Side-chain swaps in a nanobody against trafficking protein particle complex subunit 2-like protein

The target is trafficking protein particle complex subunit 2-like protein from the Culex pipiens complex.

Target sequence: MCACVSIIGKDNSPLYIATANVDKEIELQYQVHASLDVIEEKCASSQKQNADGRELYLGLLNSTEIYKIYGYVTNTKVKFVIVIDSSNTSFRENEVRSMFRNLHSLYTDAVCNPFYIPGEPLTSKAFDSNVRNIITTN

Starting nanobody, numbered sequentially along the chain: QVQLQESGGGLVQAGGSLRLSCAASGSISRIDYMGWYRQAPGKEREFVAAIFYDGTPRYADSVKGRFTISRDNAKNTVYLQMNSLKPEDTAVYYCAVLAYSERYDLYWGQGTQVTVSS

In silico complex, binder last:
């Protein structure tokens, strides 16, 4: 089961978080933020292959007893993080990749709105509802 | 290391008010998230309210409109103003803080009892 979807700006400012269980949100925010160093490390490694059509998906960033944390970085250095409950052994990496593609599409639509100010939190109710559909269908 | 000091709990009549405080001390570079969770007897801990570094508040639906969270960054302190209290608000209230000192870490307070009598 997807536990959390998070979007973090290039300056590591939090732009968005949605959690399946708000009672777990602070632990999930901790896991996301603790994974930012791993994202930076993987970004540095993948930049030598970043010339054309680079895969934006970073794969598994970290794994704990209860969570698996996956990362994805746009060409503008905006970071997406998806946290999966480790107890769900049916969750496959192709599903995580699909979730990131959907999230990227939703993010692009949200930031192409002419009233959106780049670098600000994503507060649209339509955006939030669509992201929560990603959480609930997985 | 970061230490949390909670205060402001106690006994109050239904309809009354209390203000909780949680002060973070120690070697702290930045506090990204400050919030309150609560746990009633026989129940799991649940989210109450949180405030992010930029001052953006979040509230559980059960407290929205009655509780107000605020923070004083100069004192590294978060406040929870609880108005129109109900017996179902009775719980131990825990402060939770995400902070960077030498590393990024999650800190919990020891809890303060809030009891709302009918």

All structures here, and all judgments of whether a swap strengthens, weakens or preserves binding, are computed rather than measured.

The first trial swaps Leu106 to Ile in the binder's CDR3 loop. Our model suggests that this enhances recognition of the target. Leucine rests against Ile26 and Tyr30 on a target helix, and isoleucine keeps both contacts while adding Glu27. Branching closer to the backbone may fit the same hydrophobic bulk more snugly against the helix. This variant becomes the incumbent, the best design so far and the base for further swaps.

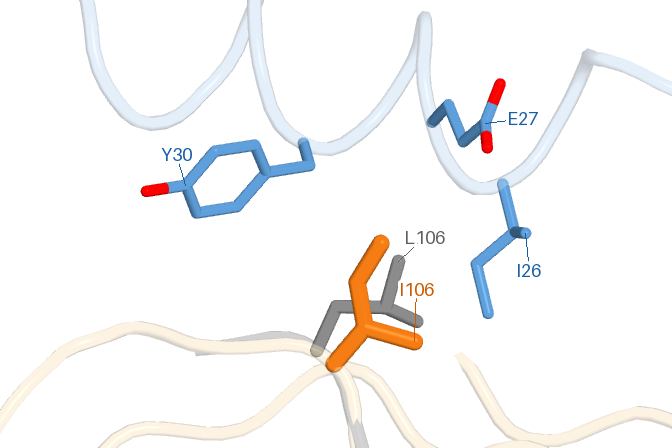
Leu106 to Ile, with the old side chain gray, the new one orange, and target Ile26, Glu27 and Tyr30 blue. These views use one predicted model apiece and draw its polar contacts as dashes; a bond that most other predictions lack is treated as absent in the text.

Next to the incumbent, the Tyr33 to Phe variant in CDR1 is predicted to bind far worse. The tyrosine lies against target Glu25 and Ile26 and hydrogen-bonds to Glu25. Phenylalanine keeps the ring but lacks the hydroxyl, and the binder can no longer be placed reliably, which suggests that this bond matters.

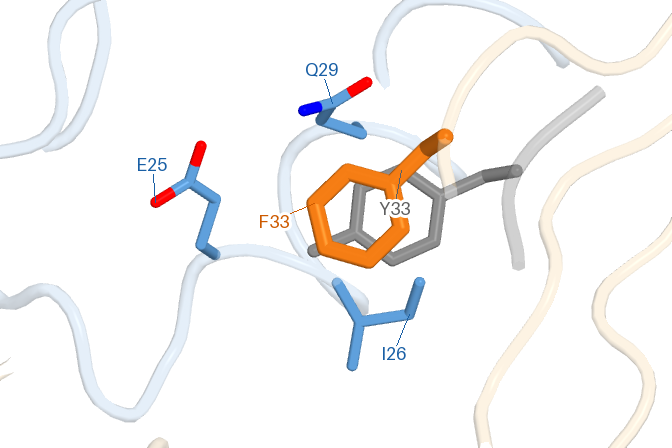
Tyr33 to Phe, with target Glu25, Ile26 and Gln29.

For Tyr53 to Gln in CDR2, the model expects binding to fall sharply. Neither residue touches the target consistently, so local contacts do not explain the result. The binder shifts, however, separating its Tyr104 from target Tyr30 and its Ile106 from target Glu27. The ring may support the binding geometry indirectly, and Tyr53 stays.

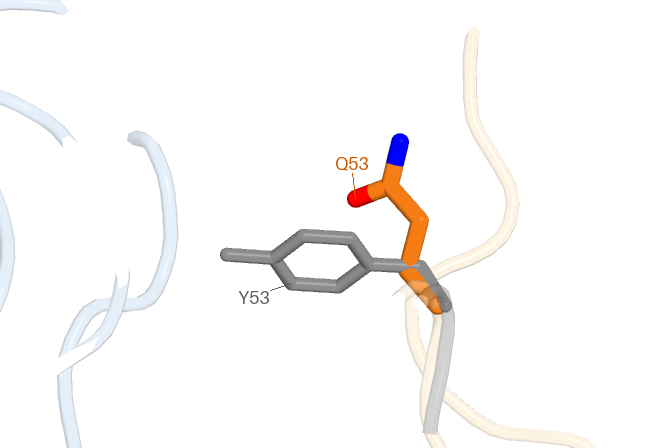
Tyr53 to Gln, with the old binder laid onto the new pose and no target residue near enough to draw.

With Tyr104 to Phe in CDR3, the binder is predicted to grip the target far worse. The tyrosine covers target Tyr30, His33 and Ala34, whereas the variant finds no dependable binding position. No hydrogen bond to the target is seen for this hydroxyl, so the contacts leave the cost of removing it unexplained.

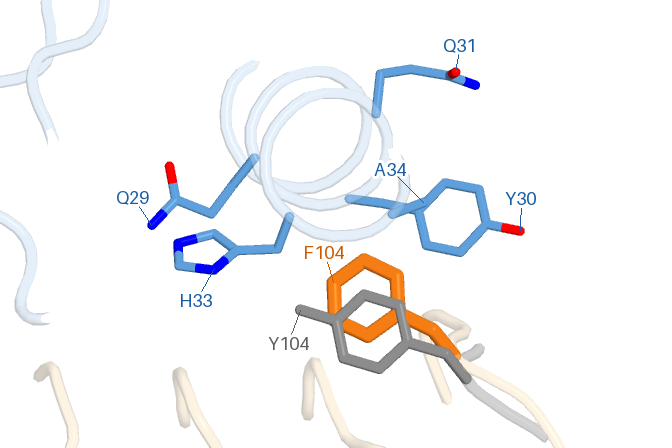
Tyr104 to Phe, laid onto the earlier pose, near target Tyr30, His33 and Ala34.

The Ala96 to Leu variant, changed at the base of CDR3, is expected to bind much less tightly than the incumbent. Alanine only grazes target Ile26, and with leucine the model cannot settle on a complex. There may be too little room here for a larger side chain.

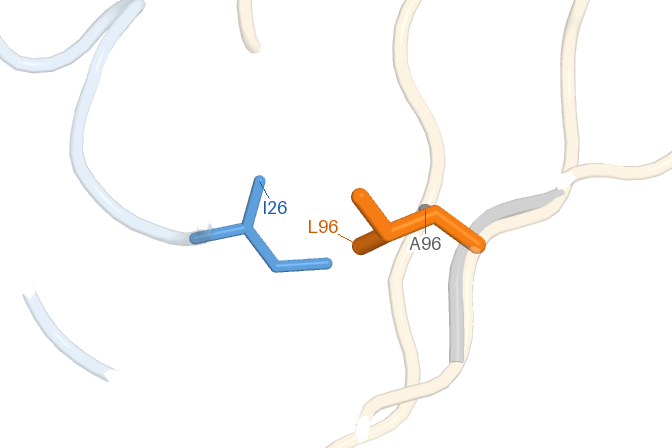
Ala96 to Leu, laid onto the earlier pose, beside target Ile26.

The next trial carries Phe52 to Tyr in CDR2, which greatly underperforms the incumbent in predicted binding. Phenylalanine nestles against target Pro14, Ile17 and Gln29. Tyrosine trades these contacts for a hydrogen bond to target Glu25, while binder Tyr104 loses target Tyr30 and binder Ile106 loses target Glu27. A new hydrogen bond apparently cannot repay the packing it displaces.

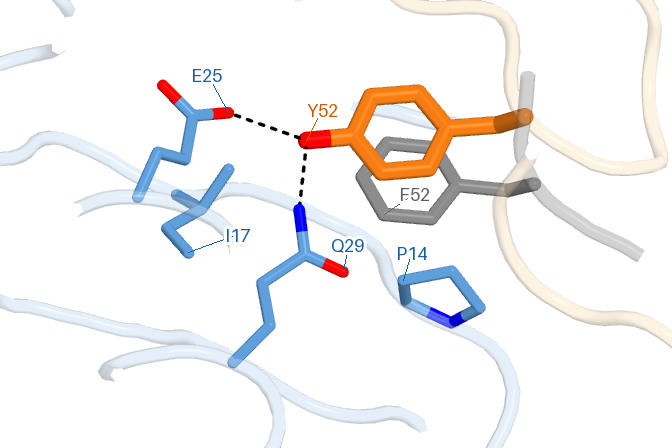
Phe52 to Tyr, with target Pro14, Ile17, Glu25 and Gln29.

Our model suggests that Arg58 to His in CDR2 severely hinders recognition. Arginine forms a salt bridge with target Glu25, although it also lies near the like charge of target Arg132. Histidine is shorter and mostly neutral, and it leaves the binder's placement uncertain. The salt bridge probably outweighs any repulsion.

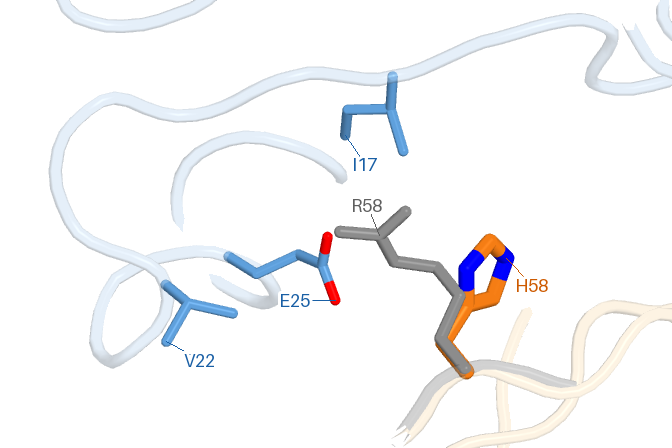
Arg58 to His, laid onto the earlier pose, with target Ile17, Val22 and Glu25.

Another trial combines Tyr33 to Phe, Phe52 to Tyr, Tyr53 to Phe and Leu98 to Tyr, spanning all three CDRs. Next to the incumbent, this variant is predicted to bind far worse. In the incumbent, Leu98 of CDR3 leans on target Gln29 and Tyr30, but the variant yields no trustworthy complex for comparison. The swaps at 33 and 52 are each damaging alone, so we learn little about the other two.

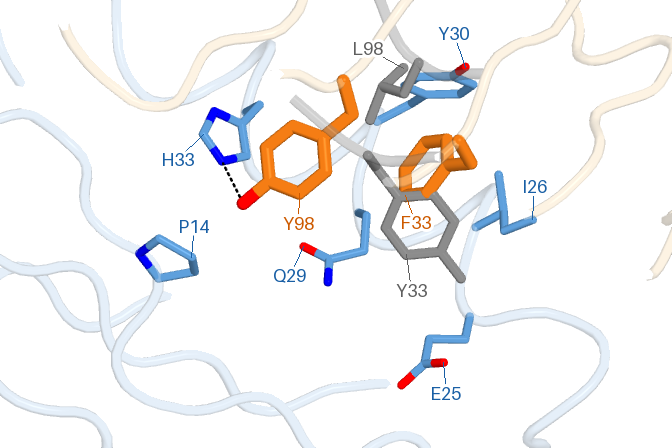
Leu98 to Tyr and Tyr33 to Phe, with target Glu25, Ile26, Gln29 and Tyr30.

For Tyr33 to Glu, the model expects binding to drop steeply. No reliable arrangement emerges. The swap removes the ring that meets target Ile26 and would put a negative charge beside target Glu25, plausibly turning attraction into repulsion.

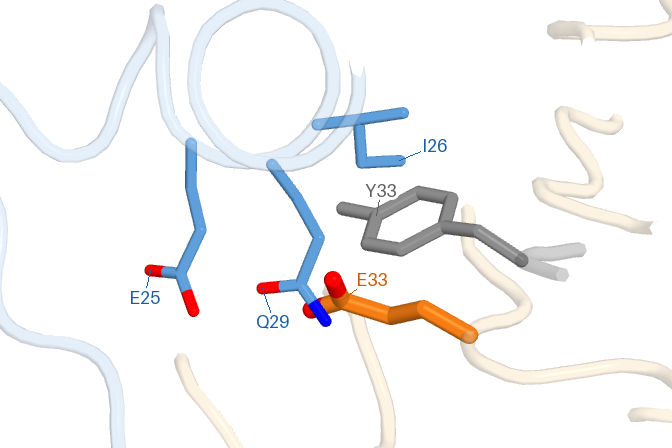
Tyr33 to Glu, with target Glu25, Ile26 and Gln29.

With Leu98 to Val, the binder's predicted grip is far weaker. Valine is also hydrophobic, but it is one carbon shorter and may not reach target Gln29 and Tyr30 as leucine does. The modelled complex is too uncertain to confirm this.

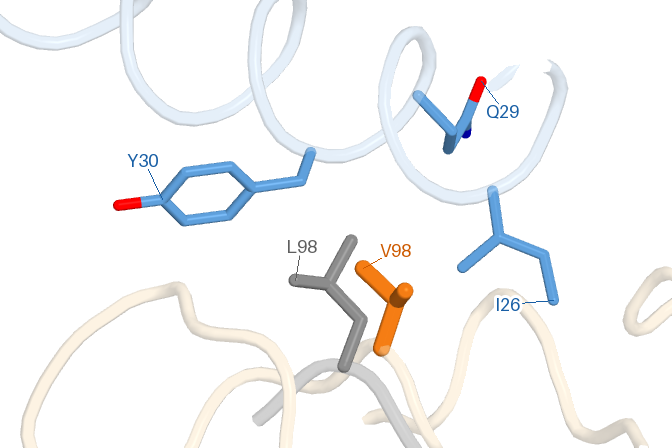
Leu98 to Val, with target Ile26, Gln29 and Tyr30.

A variant combining Asp32 to Pro, Tyr33 to His, Tyr53 to Ser and Leu98 to Val is expected to bind much less tightly than the incumbent. Before the swaps, Asp32 in CDR1 just brushes target His33, and binder Tyr33 and Leu98 both engage the helix. Afterward, the binder has no clear seat. Valine at 98 could be enough to explain this, and the other effects cannot be separated.

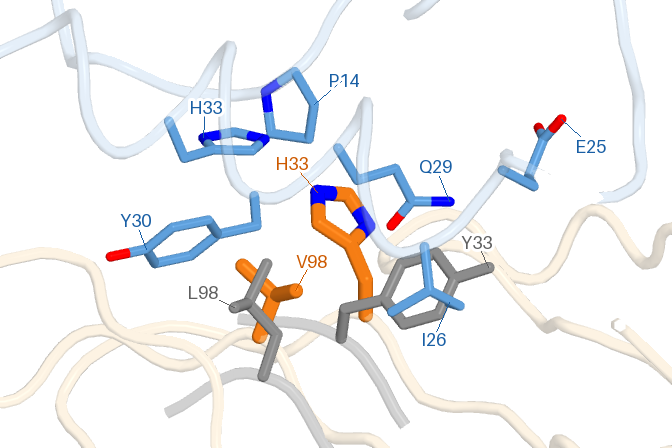
Tyr33 to His and Leu98 to Val, with target Glu25, Ile26, Gln29 and Tyr30.

The binder carrying Leu98 to Arg falls far short of the incumbent in predicted binding. A long, charged side chain replaces a compact hydrophobic one beside target Gln29 and Tyr30, and no convincing complex results. Crowding or burial of an unpaired charge could be responsible. The incumbent still differs from the start only by Ile106.

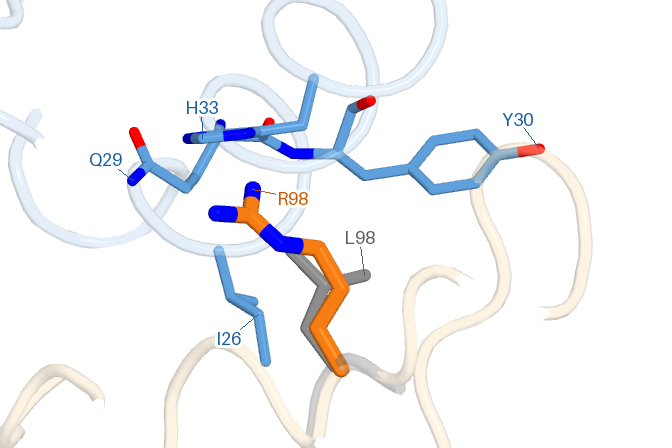
Leu98 to Arg, laid onto the earlier pose, with target Ile26, Gln29, Tyr30 and His33.

Our model suggests that Tyr104 to Trp enhances recognition of the target. Where tyrosine spreads over target Tyr30, His33 and Ala34, tryptophan concentrates on His33. That histidine also gains contact with binder Leu98 and Asp32, including a hydrogen bond to the aspartate. The larger ring seems to help both loops close around it. Trp104 joins the incumbent.

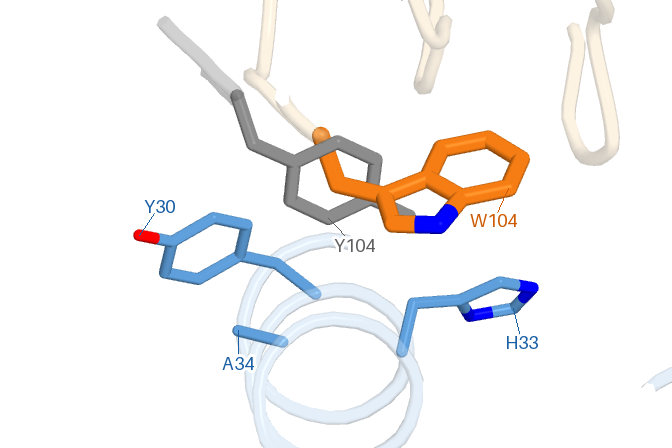
Tyr104 to Trp, with target Tyr30, His33 and Ala34.

Next to this incumbent, the Asp32 to Leu variant is predicted to bind worse. Leucine still touches target His33 and reaches target Pro14, but gives up the hydrogen bond. Meanwhile, binder Leu98 exchanges target His33 for Ile26. In this setting the added hydrophobic contact appears not to cover the losses, and the swap is set aside.

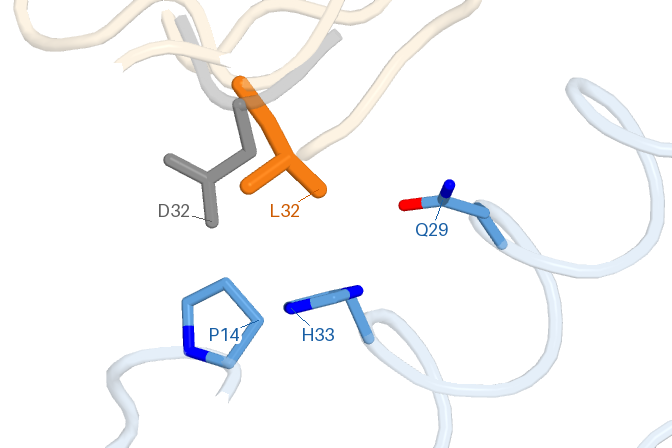
Asp32 to Leu, with target Pro14, Gln29 and His33.

For Leu98 to Trp, the model expects a large fall in binding. Leucine sits among target Gln29, Tyr30 and His33, while tryptophan leaves the docking unresolved. With smaller, charged and bulkier replacements all faring badly, this site probably selects for shape as well as hydrophobicity.

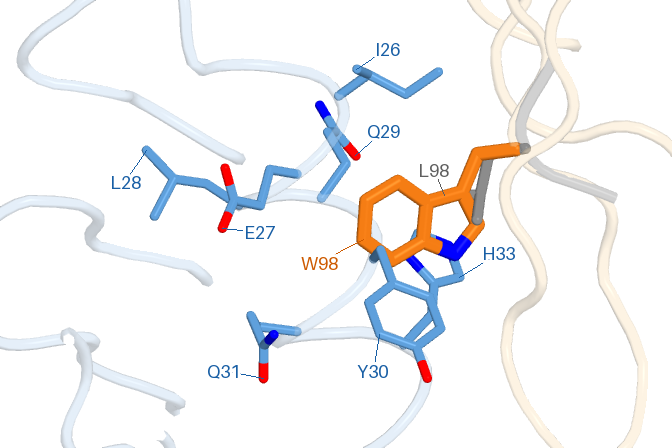
Leu98 to Trp, laid onto the earlier pose, with target Ile26, Gln29, Tyr30 and His33.

With Asp54 to Asn and Thr56 to Ile in CDR2, plus Ser101 to Thr and Asp105 to Gly in CDR3, the binder is predicted to grip the target better. Asp54 only skims target Pro121, whereas Asn54 rests on target Pro14 and hydrogen-bonds to its backbone, as an amide donor can. Thr56 has no lasting contact, but Ile56 meets target Pro121. Binder position 101 still lacks a steady partner, and 105 still only grazes target Tyr30.

Elsewhere, binder Tyr33 picks up its hydrogen bond to target Glu25 again and Phe52 its contact with target Ile17, while framework Phe47 loses packing against target Asp23. The contacts point toward CDR2, but no swap is tested alone, and removing two negative charges could also matter. All four are carried forward.

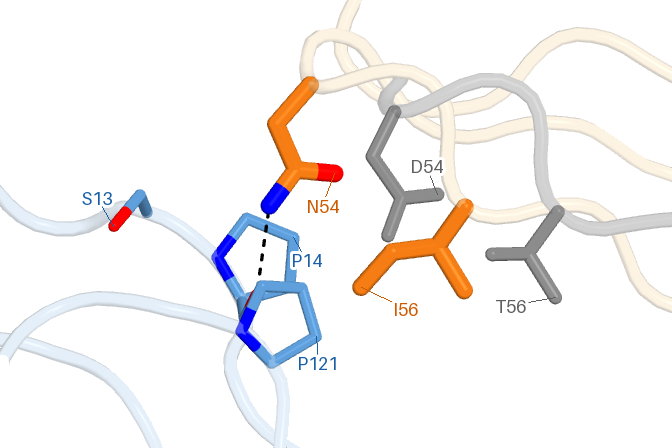
Asp54 to Asn and Thr56 to Ile, with target Ser13, Pro14 and Pro121.

The Asp32 to Leu variant of this updated design is expected to bind more tightly than the incumbent. As before, leucine touches target Pro14 and His33 without the hydrogen bond, and binder Leu98 loses that histidine. This time, though, binder Tyr53 settles against target Ser13 and Pro14, and binder Ile56 also reaches Pro14. The altered CDR2 may let leucine complete a hydrophobic cluster around the proline, which would explain why the same swap has opposite outcomes in two backgrounds. Leu32 is kept.

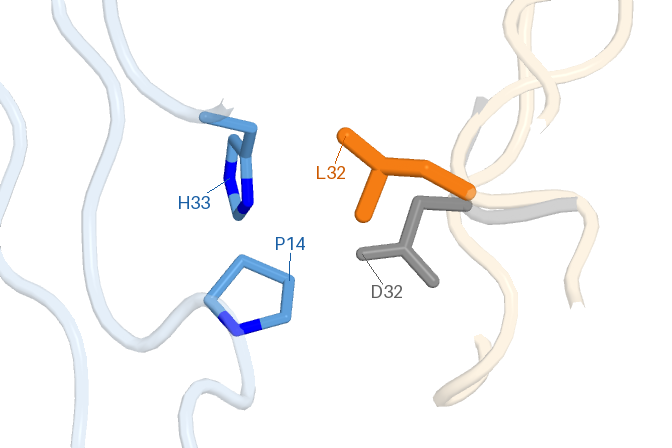
Asp32 to Leu, with target Pro14 and His33.

Carrying Tyr33 to Trp, the binder underperforms the incumbent in predicted binding by a wide margin. Tyrosine's contacts with target Glu25 and Ile26 give way to a complex the model cannot define. The indole is bulkier and probably cannot reproduce the geometry of the hydroxyl's hydrogen bond. Tyrosine stays.

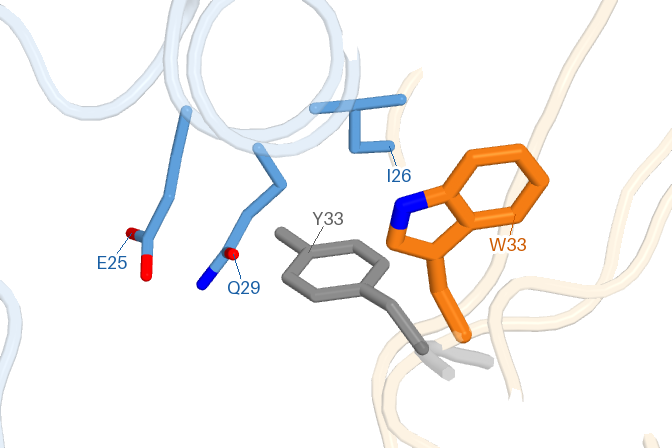
Tyr33 to Trp, with target Glu25, Ile26 and Gln29.

The best design overall carries Asp32 to Leu, Asp54 to Asn, Thr56 to Ile, Ser101 to Thr, Tyr104 to Trp, Asp105 to Gly and Leu106 to Ile. It is predicted to bind far better than the start, and its interface is modelled with confidence.

Final sequence: QVQLQESGGGLVQAGGSLRLSCAASGSISRILYMGWYRQAPGKEREFVAAIFYNGIPRYADSVKGRFTISRDNAKNTVYLQMNSLKPEDTAVYYCAVLAYTERWGIYWGQGTQVTVSS

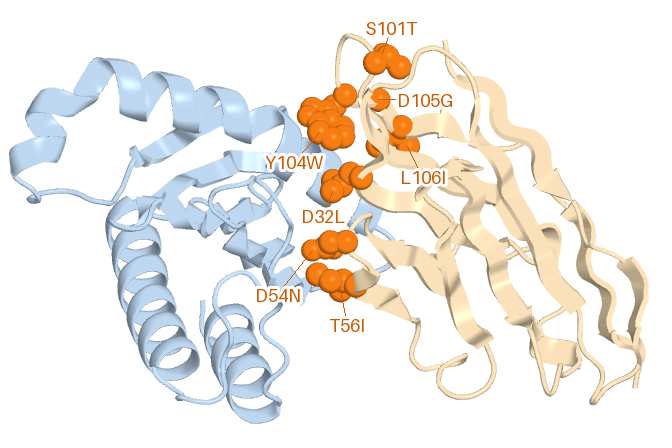
The final complex, with the target pale blue, the binder pale orange, and side chains that differ from the start as orange spheres.

The predictions favor a binder that covers the target helix from Glu25 to Ala34 with closely fitted side chains. Target Glu25 calls for a tyrosine hydrogen bond from binder position 33 and an arginine salt bridge from 58. Target Ile26 and Tyr30 suit medium aliphatic residues, leucine at 98 and isoleucine at 106. Tryptophan is favored at 104, where in the final complex it spans target Tyr30, His33 and Ala34 and hydrogen-bonds to the histidine's backbone. The binder's framework contributes too, with Tyr37, Phe47 and Trp108 together covering target Val22, Asp23 and Ile26, although no trial tests them.

Beside the helix, the predictions favor surrounding target Pro14 with the binder's hydrophobic Leu32, Phe52, Tyr53 and Ile56, while Asn54 bonds to its backbone. Leucine at 32 helps only once the four-swap set is in place. The models disfavor replacing binder Tyr33 or Leu98, even with similar residues, as well as leucine at 96, tyrosine at 52, glutamine at 53, histidine at 58 and phenylalanine at 104. On this surface, adding or removing a single hydroxyl can be enough to undo the predicted fit.